Biochemist: A loop tyrosine with prolines nearby on either side marks this site on the target, a TonB C-terminal domain-containing protein from Burkholderia.

The target sequence is: MPAATAGERPDDTTPHAMPDAGQTRVESPVSAAPAQPRFVAHPECALVTPDYPPQSLRTGEHGTALVELETDAAGRVIAARVVTGSGYPRLDAAAREAALASRCAPYLENGVRSPMRARVPITFNLDE

The starting minibinder, 63 residues long, is: NRERFIYLAKRNIGKTVILRGKPYYVYNVQDYEDEDAEYIPVSLFDIEQGQFVVWRFLLRRLR

A model of the two together, with the target as the first chain:
Amino acid sequence: MPAATAGERPDDTTPHAMPDAGQTRVESPVSAAPAQPRFVAHPECALVTPDYPPQSLRTGEHGTALVELETDAAGRVIAARVVTGSGYPRLDAAAREAALASRCAPYLENGVRSPMRARVPITFNLDE
Amino acid sequence: NRERFIYLAKRNIGKTVILRGKPYYVYNVQDYEDEDAEYIPVSLFDIEQGQFVVWRFLLRRLR
């Protein structure tokens, strides 16, 4: 049984390197999947608060936009998108822009600063 | 009037206030110069829900 593990084992010996040459790298470990930053449920962020758009103020538009933001390892927000809209495009745009201008505390994974994603609800309320 | 409310609201920036029975941390007061100044947006953090809220206060209902 020479190579008893030849094809079955994983080729992880070839890593990354990839070669190109076949190495691949099997996808055996989950490392073959595209890396996405982890979701953090309770990020510590200093949100730049959105301005309530003047037109929305006048027409009574209100609601909550759920914004997904992504940070780099230093906690800078590098991407934001509205995952669930408030029902009004103006409010959604204000929420996304505020998230993009915000900064979060660096996320630590096993003691190492790492990028992360989080979903933050931003609510535009009326005083009733 | 508008200037008095803004002055008092700005004095609460950095503090927690109770609104409708819930605690909110006050981040900022939006003092924009539009002539439709019957309302003042205030940026808050809902401490119990852990979420950011911009709350429009209508001045005539604050009296």

How should I read the comparisons?

Structural biologist: All structures and binding effects here are computed predictions, not experimental observations. Each variant makes replacements in the binder and is compared with the baseline, the best design so far.

Biochemist: What do E33V, F52Y and V54I do?

Structural biologist: The starting design has no reliable placement, so the old contacts are unknown. Together these replacements are predicted to strengthen binding, and they become the baseline. The binder's fourth strand now pairs with the target backbone at T123 and N125. Binder Y52 lies against target L47 and V120 and hydrogen-bonds to the C45 backbone, I54 nestles among target P50, Y52 and F124, and V33 grazes target L57. Better hydrophobic packing plausibly supports the pairing, though no single replacement can take the credit.

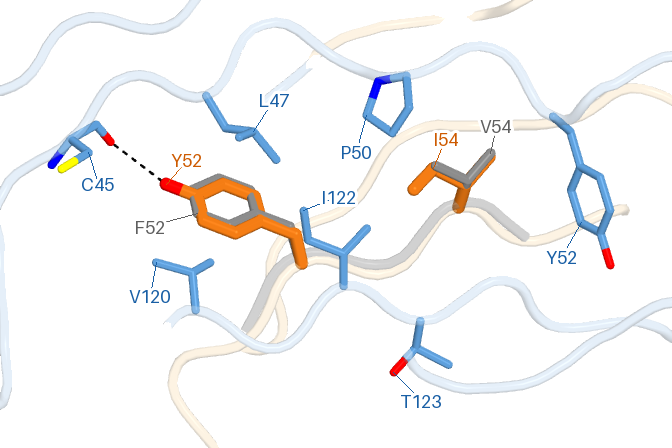
V54I and F52Y near target L47, P50, Y52 and V120, with old side chains gray, new ones orange and target residues blue. Throughout, dashed lines are the polar contacts of just the one model drawn; only those that persist from model to model count as bonds in the text.

Biochemist: What about R2K, in the first helix?

Structural biologist: Binder R2 has no lasting target contact. Lysine is predicted to weaken binding greatly, so arginine stays. The placement becomes uncertain, which the contacts do not explain.

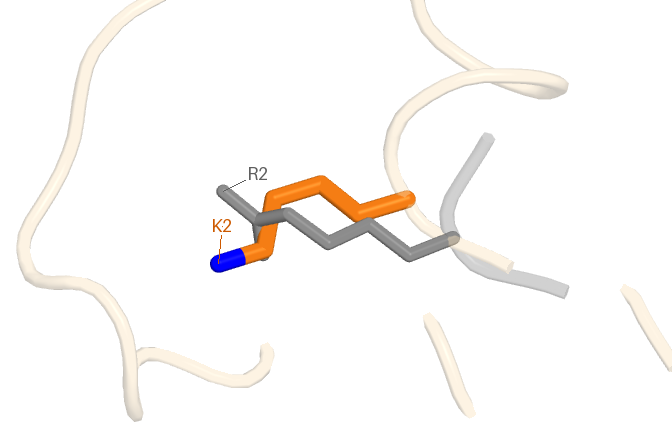
R2K, with no target residue close enough to draw.

Biochemist: And V33L, I54V and R61V together?

Structural biologist: Binder V33 and R61 brush target L57 and E128 respectively, while I54 sits among target P50, Y52 and F124. Weaker binding is predicted, with no dependable pose, and the baseline stands. Valine may underfill the space at 54, but that replacement is not isolated.

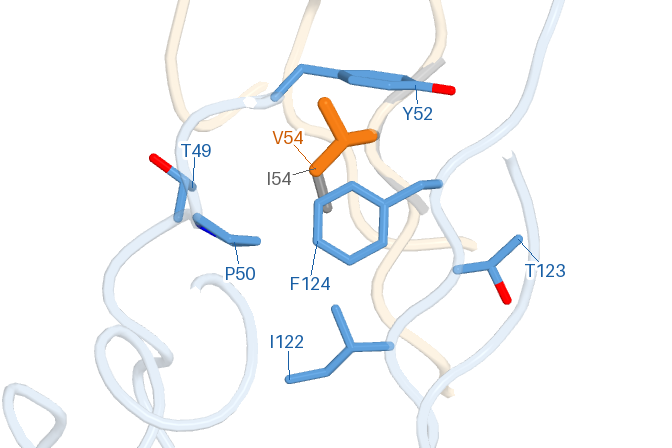
I54V beside target P50, Y52 and F124.

Biochemist: How do N28D, I54R and F57E fare?

Structural biologist: Binder N28 grazes target T49, I54 occupies that hydrophobic patch, and F57 has no regular partner. The set is predicted to weaken binding sharply and is dropped. No clear complex emerges. Burying arginine's charge among the target's rings is a likely cost.

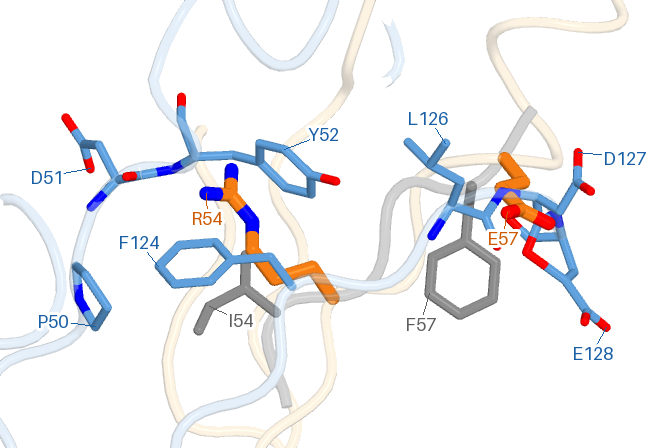
I54R and F57E laid onto the earlier pose, near target Y52, F124 and D127.

Biochemist: What happens with Y27W, Q51I and R61K?

Structural biologist: Binder Y27 rests on target T49, Q51 touches target P121 and hydrogen-bonds to T123, and R61 skims target E128. Binding is predicted to weaken, so none is kept. The pose is unresolved. Tryptophan might crowd the target loop, and isoleucine cannot make glutamine's hydrogen bond.

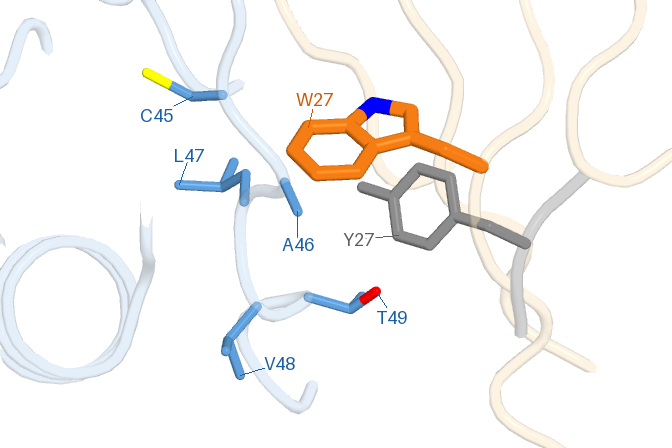
Y27W alongside target C45 through T49.

Biochemist: And P41I, in the third strand?

Structural biologist: The proline lies against target Y52 and L57. Isoleucine is predicted to strengthen binding and joins the baseline. It only brushes target L57, and binder Y27 and Q30 lose contacts with the target loop. However, binder Y52 gains target I122, and F57 reaches target D127. Proline lacks a backbone amide hydrogen, so replacing it may regularize the sheet and seat the pairing strand better.

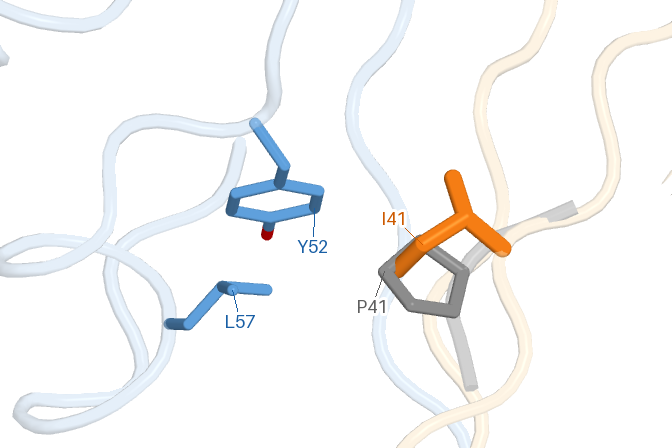
P41I near target Y52 and L57.

Biochemist: What does Q30K do in the second strand?

Structural biologist: Binder Q30 now only grazes target T49. The replacement is predicted to strengthen binding and is carried forward. Lysine lightly touches target D51, while binder N28 gains a hydrogen bond to target T49 and binder Y32 meets target P54. Attraction to the aspartate may help align this strand.

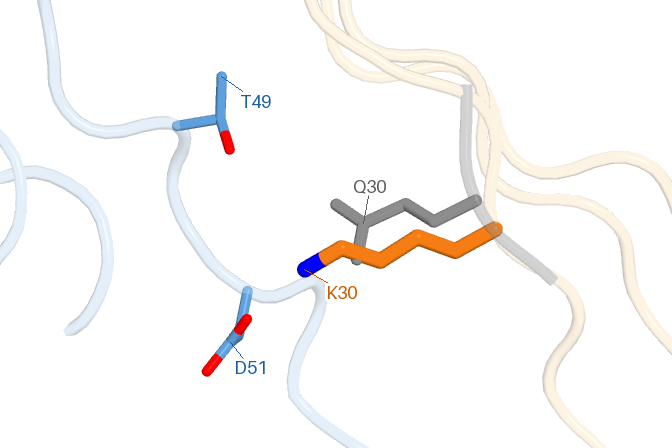
Q30K near target T49 and D51.

Biochemist: Suppose the charge at 56 is reversed, with R56E?

Structural biologist: Binder R56 lies against target Y52, L57 and L126, hydrogen-bonds to the L57 backbone and forms a salt bridge with D127. Its backbone also pairs with target N125 and D127. Glutamate is predicted to weaken binding severely, and R56 stays. The variant has no settled pose, probably because a shorter, acidic side chain loses that reach and repels the aspartate.

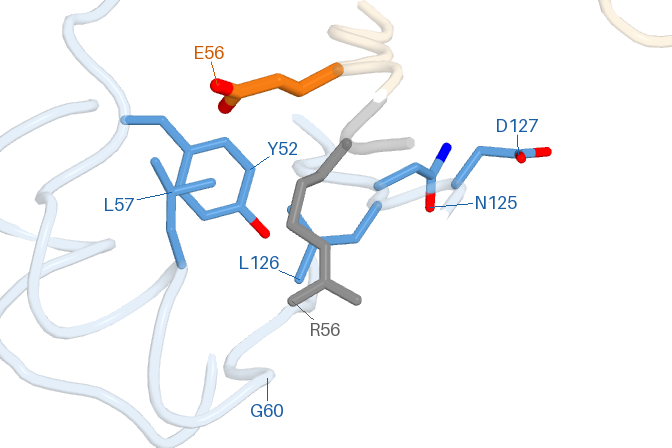
R56E among target Y52, L57, L126 and D127.

Biochemist: And next door, F57N?

Structural biologist: Binder F57 leans on target D127. Predicted binding is essentially unchanged, so the baseline keeps phenylalanine. Asparagine holds the same contact, binder R2 also reaches target D127, and binder W55 loses its hydrogen bond to the target L126 backbone. The ring at 57 seems dispensable.

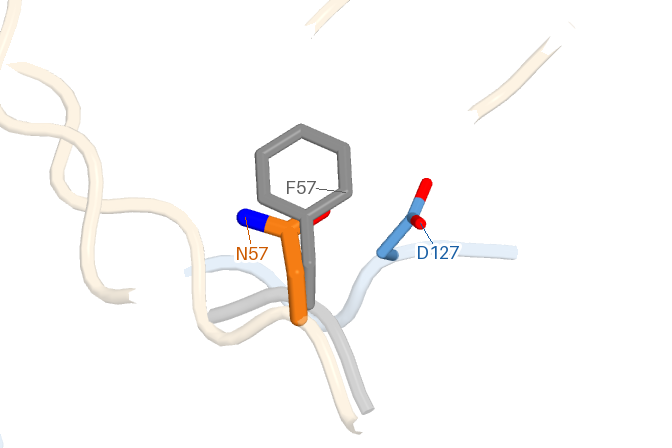
F57N beside target D127.

Biochemist: What of N1Q, Y52W and W55Y?

Structural biologist: Binder N1 has no steady partner. Binder Y52 touches target L47, V120 and I122 and bonds to the C45 backbone, while W55 covers target N125 and bonds to the L126 backbone. This variant is predicted to weaken binding and is set aside. Both new rings keep their packing, and W52 adds target A99, but both of those hydrogen bonds disappear, which may be the cost.

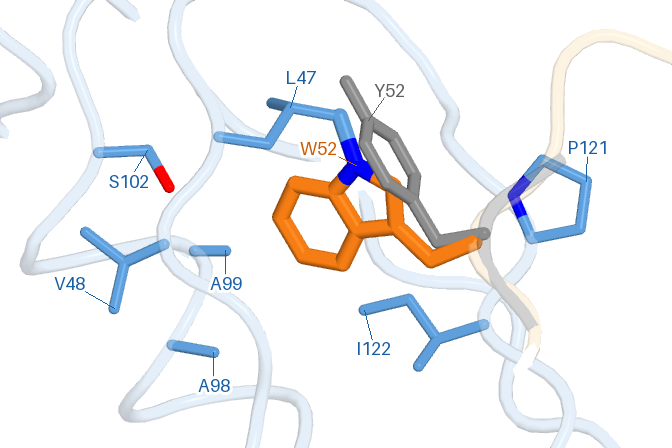
Y52W near target L47, A99 and I122.

Biochemist: How does I41V compare?

Structural biologist: In this baseline, binder I41 rests against target L57. Valine leaves predicted binding about level, and isoleucine is retained. V41 just skims target Y52 and L57, and binder Y32 loses target P54. Either branched side chain apparently suits this strand.

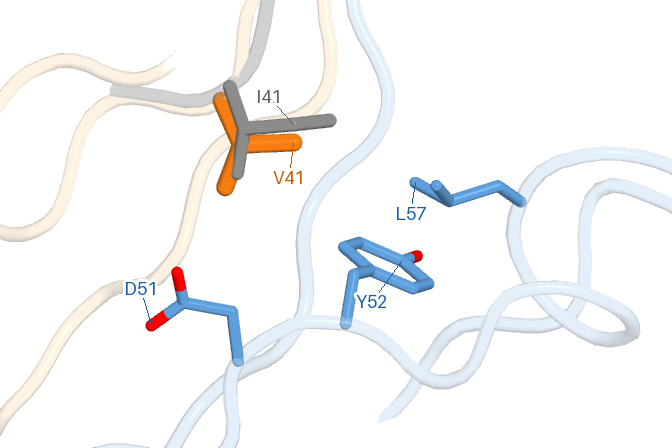
I41V near target D51, Y52 and L57.

Biochemist: What about W55H, R56D and F57H?

Structural biologist: The old residues run along target N125 to D127, with R56 also reaching target Y52 and L57. Binding is predicted to weaken greatly, leaving the baseline as it is. The binder cannot be placed reliably. As with R56E, an acid near target D127 is a plausible cause, though the histidines may contribute.

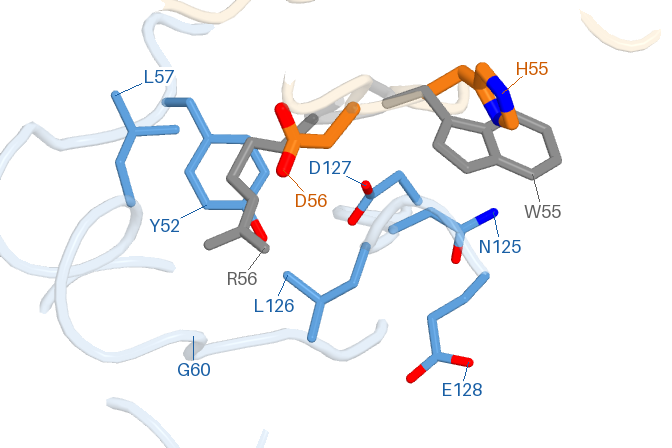
R56D and W55H laid onto the earlier pose, near target Y52, L57, N125 and D127.

Biochemist: And W55S, R56Y and F57H at the same positions?

Structural biologist: They start from those same contacts. A large weakening is predicted, so they are discarded. Strand pairing survives, and H57 hydrogen-bonds to target D127. But Y56 turns toward target P50 and F124, giving up L57 and the salt bridge, S55 hardly reaches target N125, and binder N28 and Y32 lose contacts. This suggests that backbone pairing needs side-chain support.

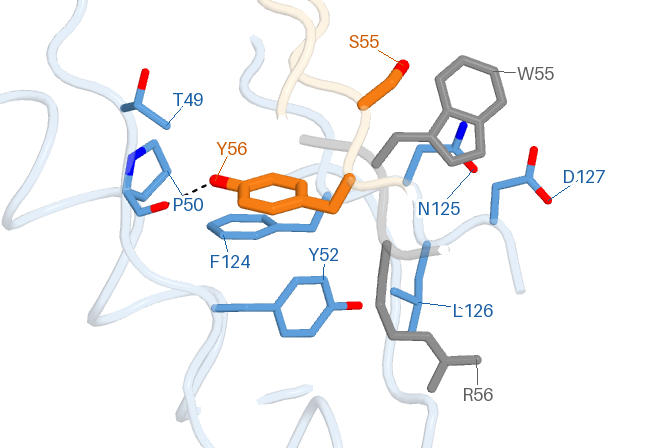
R56Y and W55S near target P50, Y52, F124 and N125.

Biochemist: What follows from Y39Q, I54T and L58K?

Structural biologist: Binder Y39 touches target L57, I54 sits on target P50, Y52 and F124, and the binder's L58 backbone bonds to target D127. These replacements are predicted to weaken binding substantially and are not adopted. No trustworthy pose remains. Smaller, more polar threonine may suit the patch poorly, although every variant at 54 includes other changes.

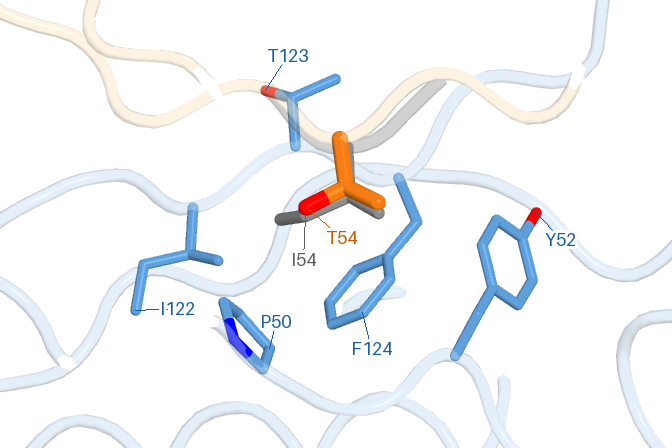
I54T beside target P50, Y52 and F124.

Biochemist: And D31E, F45Y and G50E?

Structural biologist: Binder D31 and F45 have no persistent target contact, and G50 grazes target P121. The combination is predicted to strengthen binding and becomes the baseline. E50 hydrogen-bonds to target H42, while E31 and Y45 remain uninvolved. A carboxylate suits a histidine partner, so that bond is a reasonable explanation, but the other replacements could act through the fold.

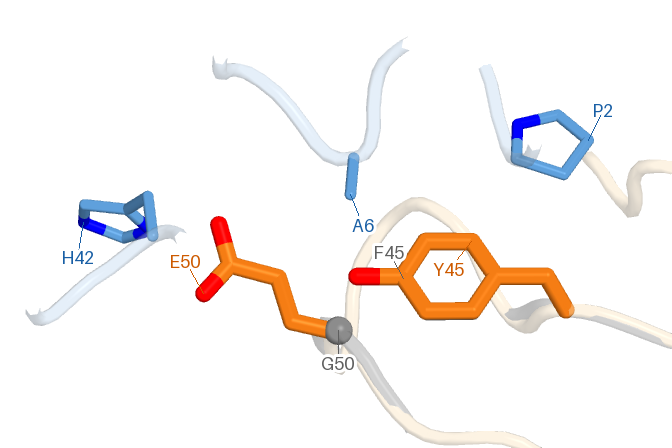
G50E and F45Y with target P2, A6 and H42, the old binder laid onto the new pose.

Biochemist: What does Q51K change?

Structural biologist: Binder Q51 contacts target P121 and hydrogen-bonds to T123. Binding is predicted to stay much the same, and glutamine remains. Lysine keeps the proline contact without the hydrogen bond, suggesting that this bond contributes little.

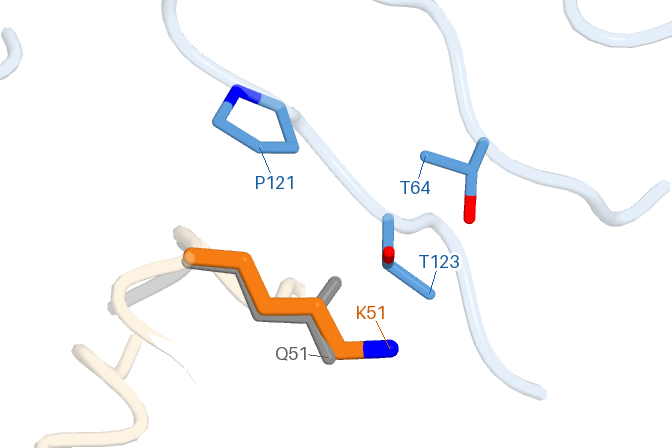
Q51K near target T64, P121 and T123.

Biochemist: How about L8E, in the first helix?

Structural biologist: Binder L8 makes no sustained contact with the target. Glutamate is predicted to weaken binding markedly and is rejected. It makes no steady contact either, so the interface offers no explanation. A charge here might disturb the binder's own hydrophobic packing.

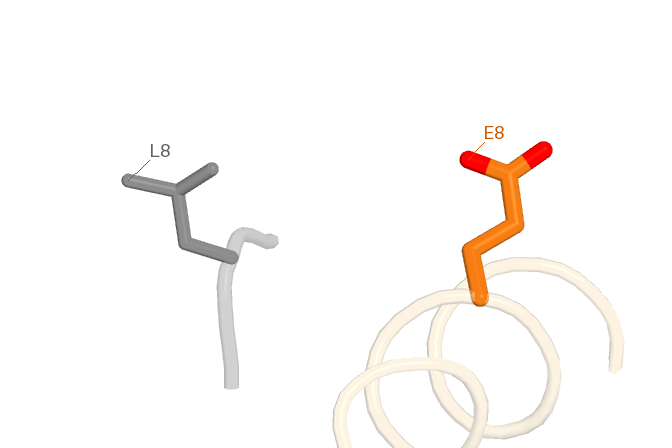
L8E, the old binder laid onto the new pose, with no target residue near enough to draw.

Biochemist: And N28I, Y39R and F57Y?

Structural biologist: Binder N28 hydrogen-bonds to target T49, Y39 rests on target L57, and F57 meets target D127. Much weaker binding is predicted, with an uncertain pose, so the baseline holds. Isoleucine cannot keep the hydrogen bond, and arginine might be repelled by target R58, but their effects cannot be separated.

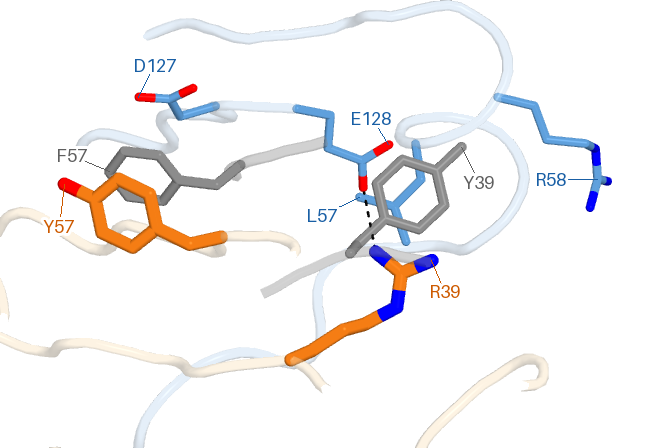
F57Y and Y39R near target L57, R58 and D127.

Biochemist: What does V53I do in the pairing strand?

Structural biologist: Binder V53 lightly touches target T123 and N125. Isoleucine is predicted to strengthen binding and is kept. It settles against target N125, its extra carbon probably closing a gap while preserving the branching that favors a strand.

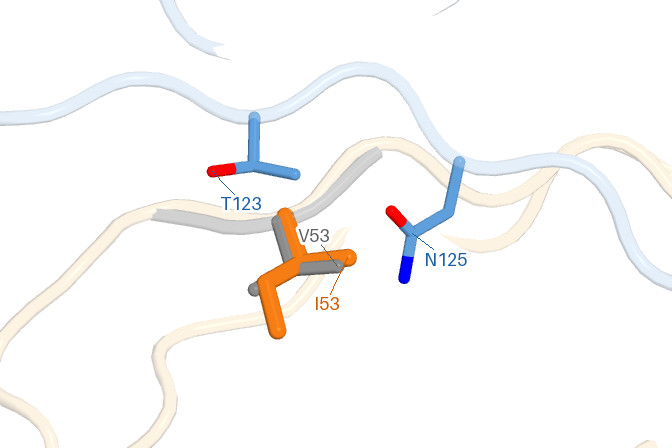
V53I beside target T123 and N125.

Biochemist: Which design is best overall?

Structural biologist: That one, which is predicted to bind far better than the start and has a confidently modelled interface. It carries Q30K, D31E, E33V, P41I, F45Y, G50E, F52Y, V53I and V54I.

Its sequence is: NRERFIYLAKRNIGKTVILRGKPYYVYNVKEYVDEDAEYIIVSLYDIEQEQYIIWRFLLRRLR

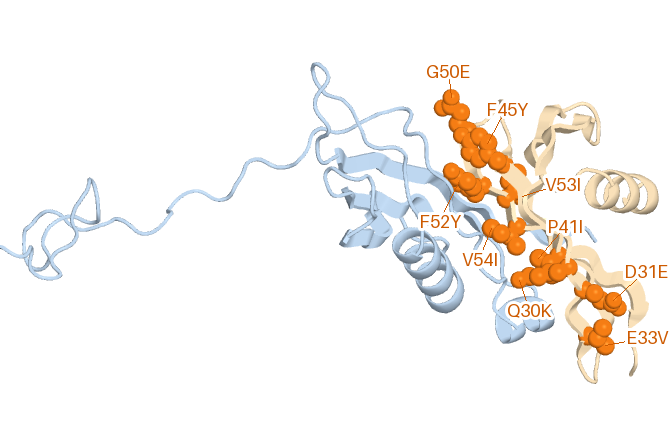
The whole final complex, with the target pale blue, the binder pale orange and side chains that differ from the start as orange spheres.

Biochemist: So what does this target want from a binder?

Structural biologist: The predictions favor a strand, binder positions 52 to 56, paired with the target backbone from P121 to D127. Along it they favor tyrosine at 52 against target L47, V120 and I122, isoleucine at 53 against target N125, and isoleucine at 54 on target P50, Y52 and F124. Tryptophan at 55 and arginine at 56 each combine packing with a hydrogen bond to the target backbone.

Around that strand, the favored design covers target L57 with binder Y32, Y39 and I41, and matches polar partners: binder N28 with target T49, K30 with target D51, D34 with target R58, and E50 with target H42. Binder R20 supplies the salt bridge to target D127 in this final model. Positions 51 and 57 appear to allow some latitude.

The predictions argue against proline at 41, an acid at 56 and, less directly, small or polar residues at 54. They also favor keeping binder R2 and L8, since even positions without a steady target contact can be sensitive to replacement.